# Nanobody recognition of peptidyl-tRNA hydrolase

The target was peptidyl-tRNA hydrolase: MEENIKQVIIIRKDLKMPKGKMVAQGSHASLGAILETMRRKELNKNSYELILDIEKHSDLDVWINGIFKKVCLYVNSESELTNIYNKAMEMKLPAYMTVDLGLTVFNGVKQKTAVAIGPAKGDKIDEITGNLKLL

The starting nanobody, numbered sequentially along its chain, was: QVQLQESGGGLVQAGGSLRLSCAASGSSFTFNSMGWYRQAPGKQRELVAHSQLFGVPAYADSVKGRFTISRDNAKNTVYLQMNSLKPEDTAVYYCNAVQFNGSGGADDYWGQGTQVTVSS

Here is the predicted structure of the unmutated complex.
């Protein structure tokens, strides 16, 4: 049976982030990709609701009730990372790109550090990331 | 029935500026993503810029630093400020909005497009 449904996390290895920071940036991207699939409803100027509707047997339903399959990959440039993110958005896949403010490691320079794509069918995600190396 | 209406295209000399607008109607929710694509004759449509609910805006490499995407939530409108225009920016520009559904799929909506022509 296909573990068809996965989320991939792509890390900027060229930034040479410490292990703890890579985990934090990847985690931010992973959560962000889920949040970006929710319906947002403004309640008033001070608050809003996020609503996650889940159809049974959907990609999201299968993923959250399974093993939360994740695959970690890497790229070596901002351009590669951004192109991957943009392709995921063009394919209308769940996706999120983490931008770090750079306050601790990057001399105050904002950095695009990570992207998550999915959860979605693995063969769809592989169209974008199939040639990338495991982290 | 979601409808997207672009405006603000036209003819401009190289180095000039234009501001595109896209007004969305027919939705009670903030779209998960709104953005701009462009298509020049004989070329594939390409992403120019997009904005999500929480993520920062992102841009194609070819427009980074020159174009800025922004939103006016009160008017349900997205904008593309295009500065330092080049003849290579000549294309039909399309507004796109994306709304994820509960099945892990997404509905997308497109405007009719607005022509941008940059003369040398």
């Amino acid at each position: 049976m296909e573990e068809n449904i996965k989320q991939v996390i792509i890390i900027r290895k060229d930034l040479k982030m410490p292990k703890g920071k890579m985990v934090a940036q990847g985690s931010h991207a992973s959560l962000g990709a889920i949040l970006e699939t929710m319906r947002r409803k403004e309640l008033n100027k001070n608050s809003y609701e996020l609503i996650l509707d889940i159809e049974k047997h959907s990609d999201l339903d299968v993923w959250i009730n399974g093993i939360f399959k994740k695959v970690c990959l890497y790229v070596n440039s901002e351009s590669e990372l951004t192109n991957i993110y943009n392709k995921a958005m063009e394919m209308k896949l769940p996706a999120y790109m983490t931008v770090d403010l750079g306050l601790t490691v990057f001399n105050g320079v904002k950095q695009k550090t990570a992207v998550a794509i999915g959860p979605a069918k693995g063969d769809k995600i592989d169209e974008i990331t199939g040639n990338l190396k495991l982290l | 029935q979601v409808q997207l209406q672009e405006s603000g295209g036209g003819l401009v000399q190289a180095g000039g500026s234009l501001r595109l607008s896209c007004a969305a109607s027919g939705s009670s929710f903030t779209f998960n993503s709104m953005g701009w694509y462009r298509q020049a004759p004989g070329k594939q449509r390409e992403l120019v810029a997009h904005s999500q609910l929480f993520g920062v805006p992102a841009y194609a490499d070819s427009v980074k630093g020159r174009f800025t995407i922004s939103r006016d939530n009160a008017k349900n409108t997205v904008y593309l400020q295009m500065n330092s225009l080049k003849p290579e920016d000549t294309a039909v520009y399309y507004c796109n909005a994306v709304q994820f559904n509960g099945s892990g799929g997404a509905d997308d909506y497109w405007g009719q497009g607005t022509q941008v022509t940059v003369s040398s």

All structures and binding changes here were computed predictions, not measurements.

## Candidate 1

With F54L, F100M and D108F, the binder was predicted to grip the target far worse. No reliable pose emerged. The edits removed aromatic rings lying against target L35, Y48 and L50 (binder F54) and L93 and P94 (binder F100), along with a salt bridge to target K92. Any of these losses could have mattered.

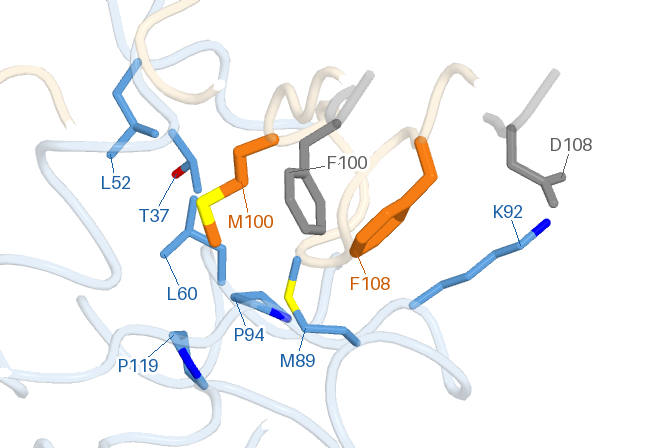
F100M and D108F near target T37, K92 and P94, with old side chains gray, new ones orange and target residues blue. The close-ups each come from a single predicted structure, whose polar contacts are dashed; the text follows the consensus of the predictions, so the two can differ.

## Candidate 2

The predicted binding change for T30V, F100Y and A106P was negligible, and none was kept. Binder V30 preserved the backbone hydrogen bond to target R40 and added packing on E42, while Y100 kept only target T37. Binder P106 hardly reached the target. Gains and losses may have cancelled.

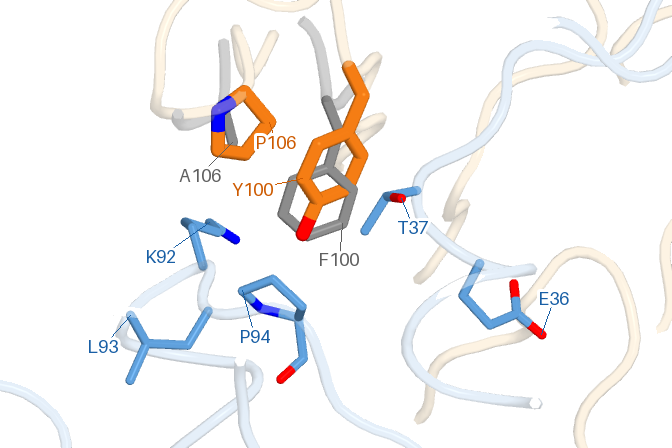
F100Y and A106P near target T37, K92, L93 and P94.

## Candidate 3

The set S103P, G104K and D108E was predicted to underperform the running best. Binder P103 settled against target E55, but K104 found no steady partner. E108, though still acidic, lost the salt bridge to target K92, and binder H50 lost its hydrogen bond to target N86. These losses probably outweighed the new packing.

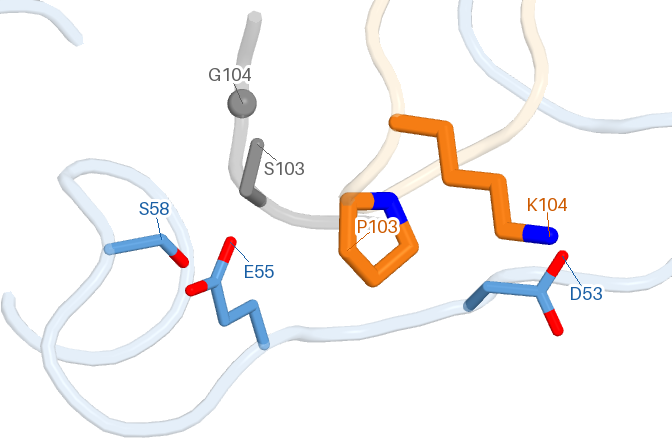
S103P and G104K near target D53, E55 and S58.

## Candidate 4

With F54N, Y59N and G102K, the binder was expected to grip better, and it became the running best. Binder N54 traded hydrophobic packing for hydrogen bonds, reaching target E36 with its side chain and Y96 with its backbone. N59 made a backbone hydrogen bond to target N86, and K102 lay against the acidic target D53. The added polar contacts may together have compensated for the missing ring.

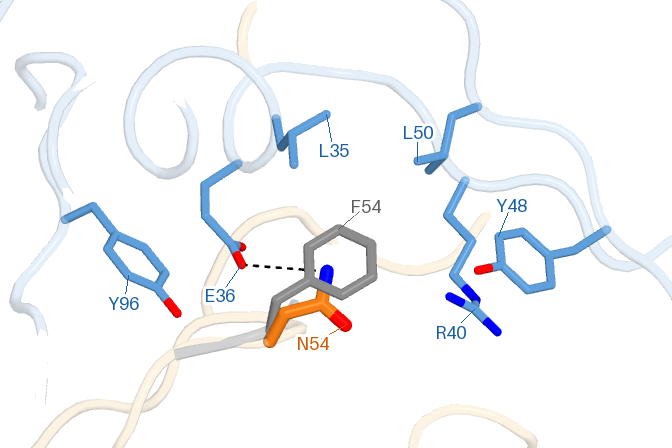
F54N near target L35, E36, Y48, L50 and Y96.

## Candidate 5

For H50L, N54W and F100L, the computed change was a large decrease in binding. The complex could not be placed with confidence. Binder H50 had hydrogen-bonded to target N86 and N54 to target E36, side-chain roles that leucine and tryptophan might not fill, but the cause remained unresolved.

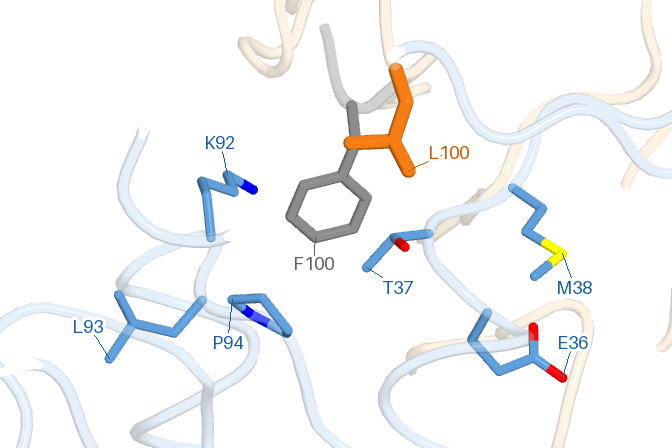
F100L laid onto the earlier design's pose, near target T37, L93 and P94.

## Candidate 6

The set N32K, H50Y and A58G was predicted to fall far below the running best. It gave no dependable pose. Binder N32 had hydrogen-bonded to the backbone of target E36 and M38, a geometry a long lysine would plausibly struggle to copy. The other edits altered binder side chains that had rested on target Y85.

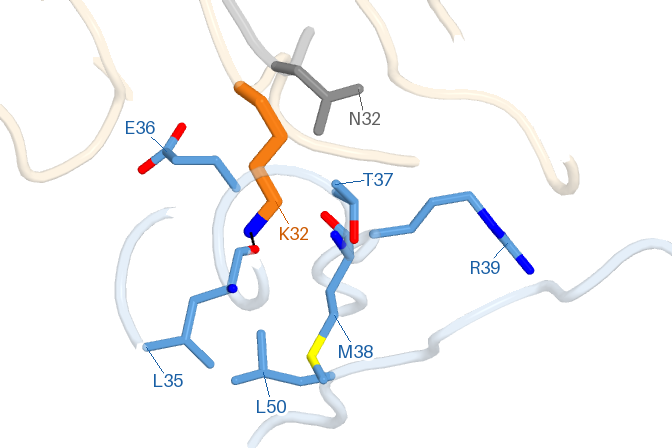
N32K near target E36, T37 and M38.

## Candidate 7

With N54F, G55S and A106P, the modelled grip improved, making this the running best. Binder F54 regained its packing on target L35, Y48 and L50. S55 kept glycine's backbone bond to target E36, added hydrogen bonds to Y85 and the M97 backbone, and packed on Y96. Binder P106 met target K92. Serine's small hydroxyl-bearing side chain seemed well suited to this site, although the edits were not tested separately.

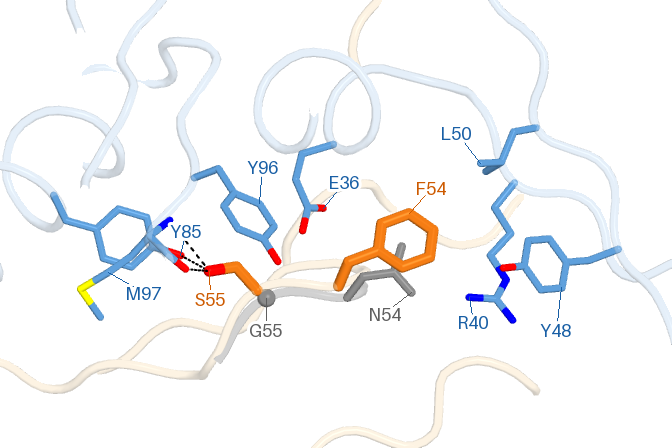
N54F and G55S near target E36, Y48, L50, Y85 and M97.

## Candidate 8

Predicted binding after F29Y, L53D and S55F decreased sharply. No trustworthy pose was found. Phenylalanine at binder position 55 removed the hydroxyl and may have crowded the site. D53 placed an acid where the binder's backbone had bonded to target E36, possibly causing repulsion.

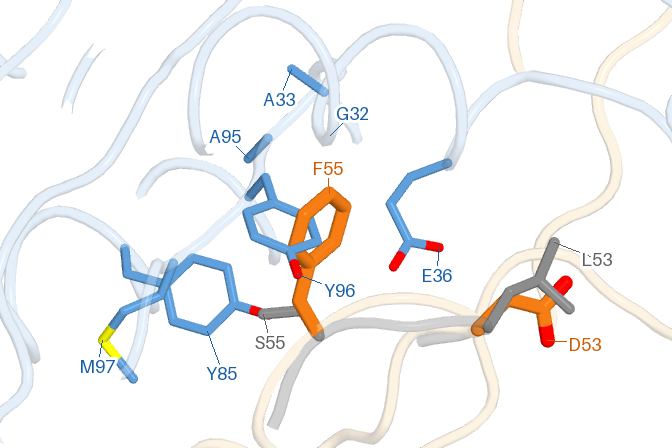
S55F and L53D laid onto the earlier design's pose, near target E36, Y85 and M97.

## Candidate 9

The set S55R, S103G and D108P was expected to trail the running best by far. Its placement was uncertain. Arginine may have been too long to reproduce binder S55's bonds to target Y85 and M97, and S103G removed a side chain that had bonded to target E55. Binder D108 had by then only grazed target K92.

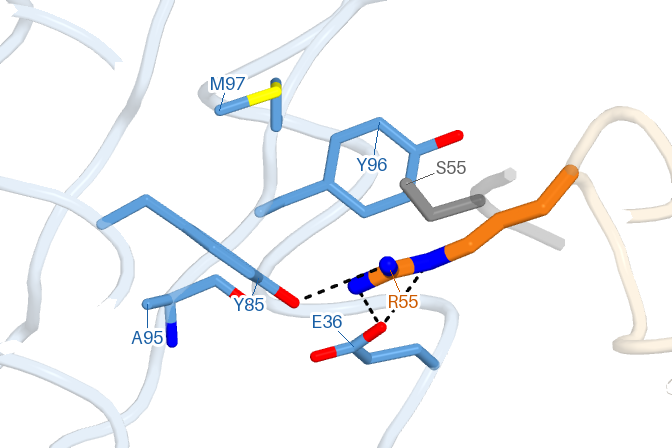
S55R near target E36, Y85, Y96 and M97.

## Candidate 10

With F29H, F100L and S103T, the predicted grip was far worse. Binder H29 no longer packed on target R39 and K41, L100 retained only target T37, and T103 lost the hydrogen bond to target E55. Binder T30 also parted from target R40. A restored salt bridge from binder D108 to target K92 apparently could not offset this loosening.

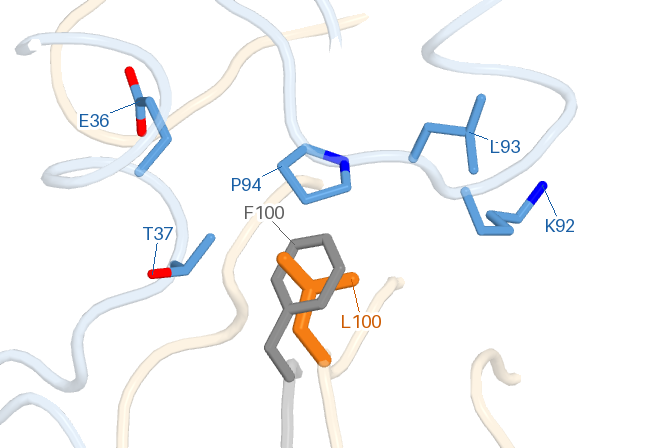
F100L near target T37, K92, L93 and P94.

## Candidate 11

The computed change for F54W, S55D and N96D was a large decrease in binding. Binder D96 formed a salt bridge with target K92, but W54 lost target Y48. D55 kept its bond to target Y85 while losing those to E36 and M97. A carboxylate so near target E36, unable to donate a hydrogen bond as serine did, was a plausible liability.

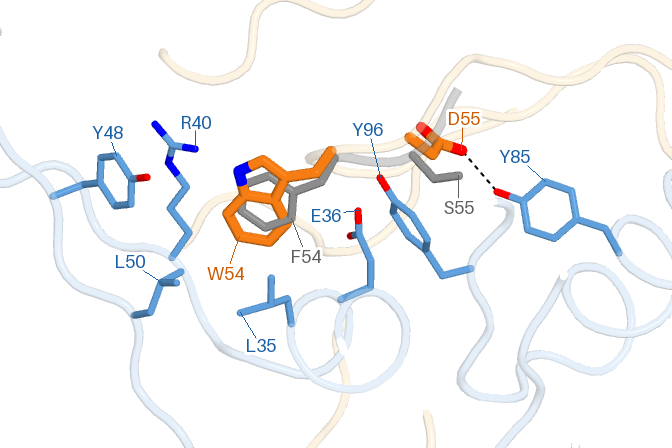
F54W and S55D near target E36, Y48, L50 and Y85.

## Candidate 12

The set H50V, N59Y and K102G was predicted to outperform the running best, and replaced it. Binder V50 kept packing on target M89 but gave up Y85 and N86. Binder Y59 and G102, both starting residues, preserved the backbone bonds to target N86 and E55. Meanwhile, binder V56 gained a backbone bond to target Y85 and packing on M97. The compact valine may have let CDR2 settle closer, an inference no single edit tested.

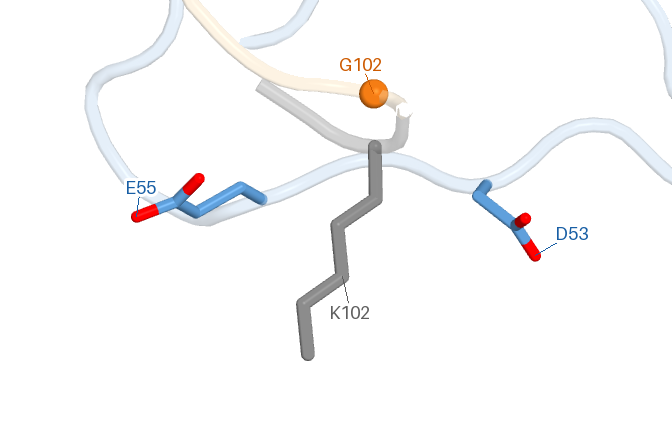
K102G near target D53 and E55.

## Candidate 13

With S55T, F100Y and D108S, the binder was expected to grip far worse. No convincing pose resulted. Binder Y100 had been tolerated in candidate 2, and D108 had little contact to lose. Suspicion therefore fell on threonine's extra methyl group beside target Y85 and M97, without proof.

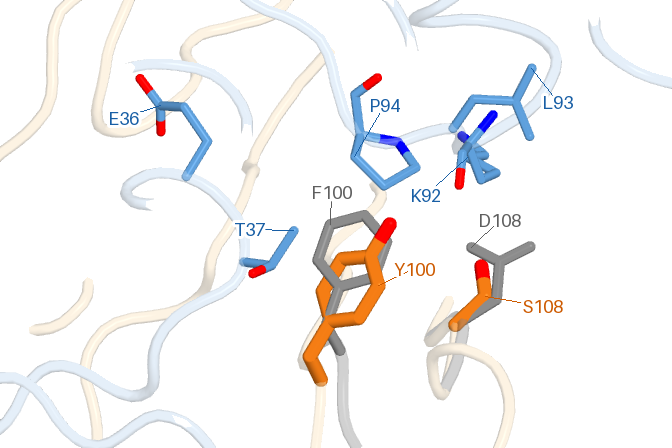
F100Y and D108S laid onto the earlier design's pose, near target T37, K92 and P94.

## Candidate 14

For T30V, S55G and N101L, modelled binding dropped steeply. Binder V30 held its contacts with target R40, and L101 remained peripheral. G55 kept only the backbone bond to target E36, abandoning Y85, Y96 and M97. That was a likely cost, although binder G102 also lost its bond to target E55.

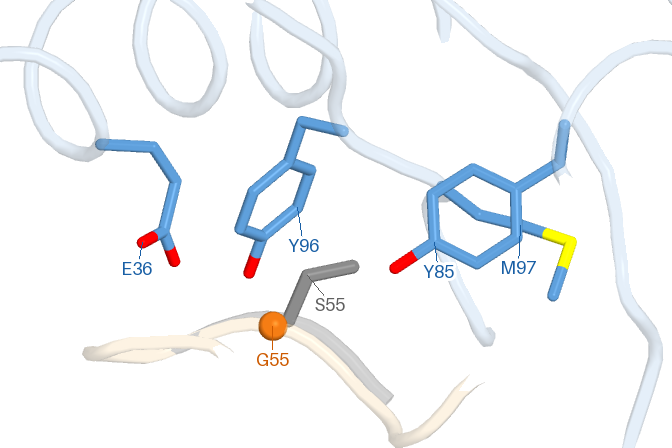
S55G near target E36, Y85, Y96 and M97.

## Candidate 15

The set F54Y, S55M and Y59I was predicted to underperform the running best by a wide margin. Binder Y54 slipped from target E36, Y48 and L50. M55 packed on target Y96 and M97 but made none of serine's hydrogen bonds, and I59 lost target N86. Nonpolar contact seemed a poor substitute for this polar network.

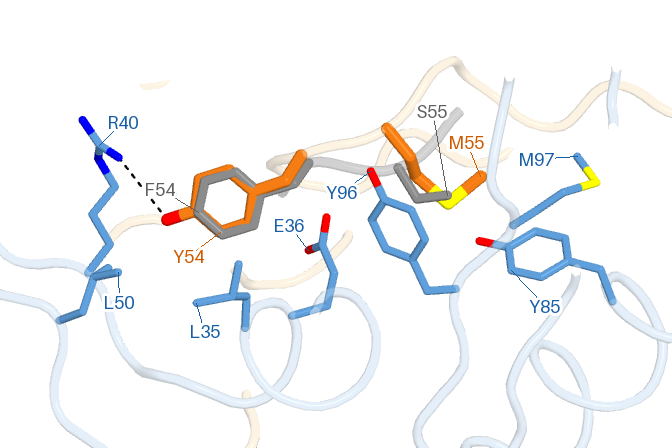
F54Y and S55M near target E36, L50, Y96 and M97.

## Candidate 16

With S55N, A58G and Y59E, the predicted grip was worse. Binder N55 retained bonds to target E36 and Y85 but missed the M97 backbone. G58 left target Y85, and E59 lost target N86. Asparagine's partial imitation of serine may have limited the damage.

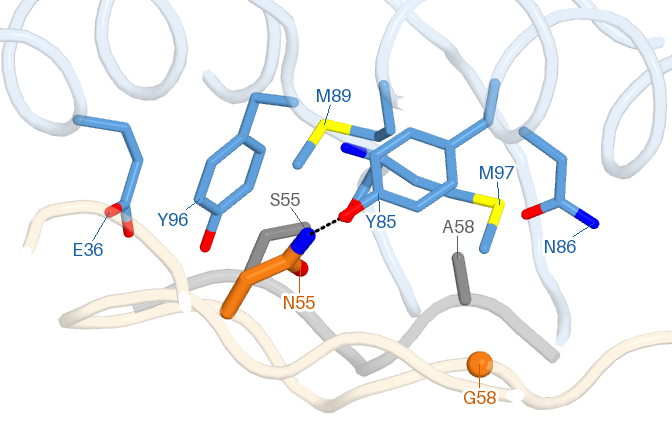
S55N and A58G near target Y85, N86 and M97.

## Candidate 17

The expected binding change for Q52W, L53N and G102Q was a large decrease. The binder had no reliable placement. Its Q52 had hydrogen-bonded to target Y85 and the A95 backbone while packing on E36 and M89, a setting probably too confined for tryptophan. Binder L53's packing on target R40 was also at risk.

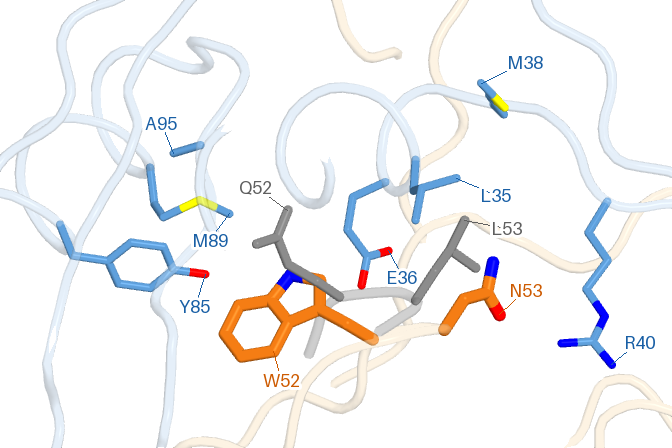
Q52W and L53N near target E36, R40, Y85 and A95.

## Candidate 18

The set S28I, S55G and Q99E was computed to stand far below the running best. Binder I28 gained packing on target K41, and E99 barely reached target R39. G55 again retained only its bond to target E36. This second large decline with S55G strengthened the case for serine, though other edits accompanied it both times.

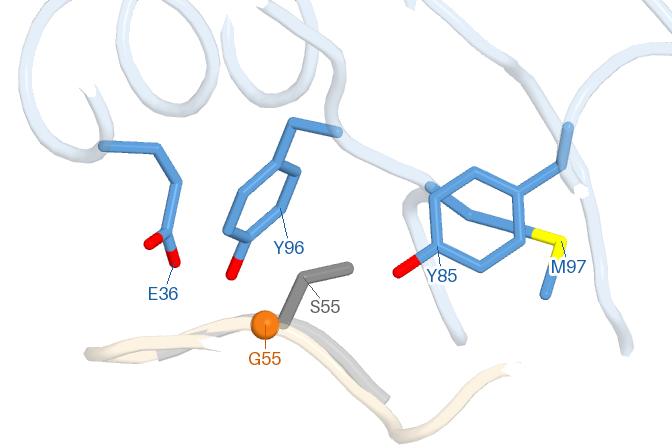
S55G beside target E36, Y85, Y96 and M97.

## The resulting design

Candidate 12 was the overall best, predicted to bind far better than the start and with a confidently modelled interface. After reversions, it differed from the start by H50V, G55S and A106P.

Its sequence was: QVQLQESGGGLVQAGGSLRLSCAASGSSFTFNSMGWYRQAPGKQRELVAVSQLFSVPAYADSVKGRFTISRDNAKNTVYLQMNSLKPEDTAVYYCNAVQFNGSGGPDDYWGQGTQVTVSS

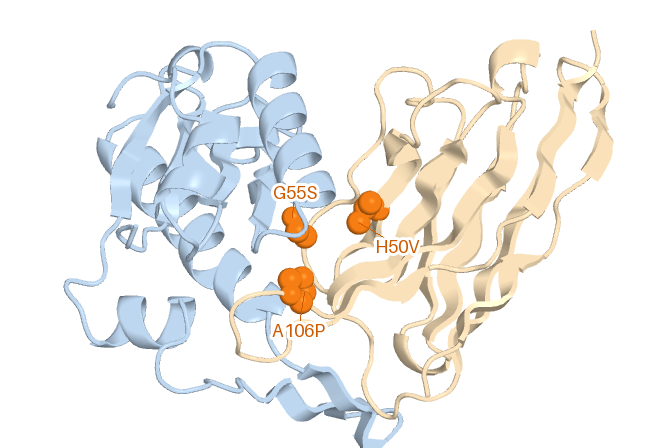
The final complex, with the target pale blue, the binder pale orange and side chains differing from the start as orange spheres.

## What the predictions favored

The predictions favored a CDR2 whose backbone bonded to target E36, Y85 and N86. Binder position 55 called for a small hydrogen-bond donor: serine reached target Y85 and M97, and every candidate replacing it fared worse. Binder Q52 supplied an amide for target Y85 and A95, and compact V50 met target M89. Phenylalanine at binder position 54 covered target L35, Y48 and L50, although asparagine also appeared in an improved design.

Around this core, the favored binder kept F29 against target R39 to K41, N32 bonding to the target backbone at E36 and M38, and F100 on target T37, L93 and P94. Binder positions 30 and 102 bonded through their backbones and appeared more permissive.

The predictions disfavored sets that placed bulk at binder positions 52 or 55, enlarged the ring at 54, put acids near target E36 or made position 100 aliphatic. A salt bridge to target K92 did not rescue candidates that lost contacts elsewhere. Because edits always came in groups, these preferences remained inferences.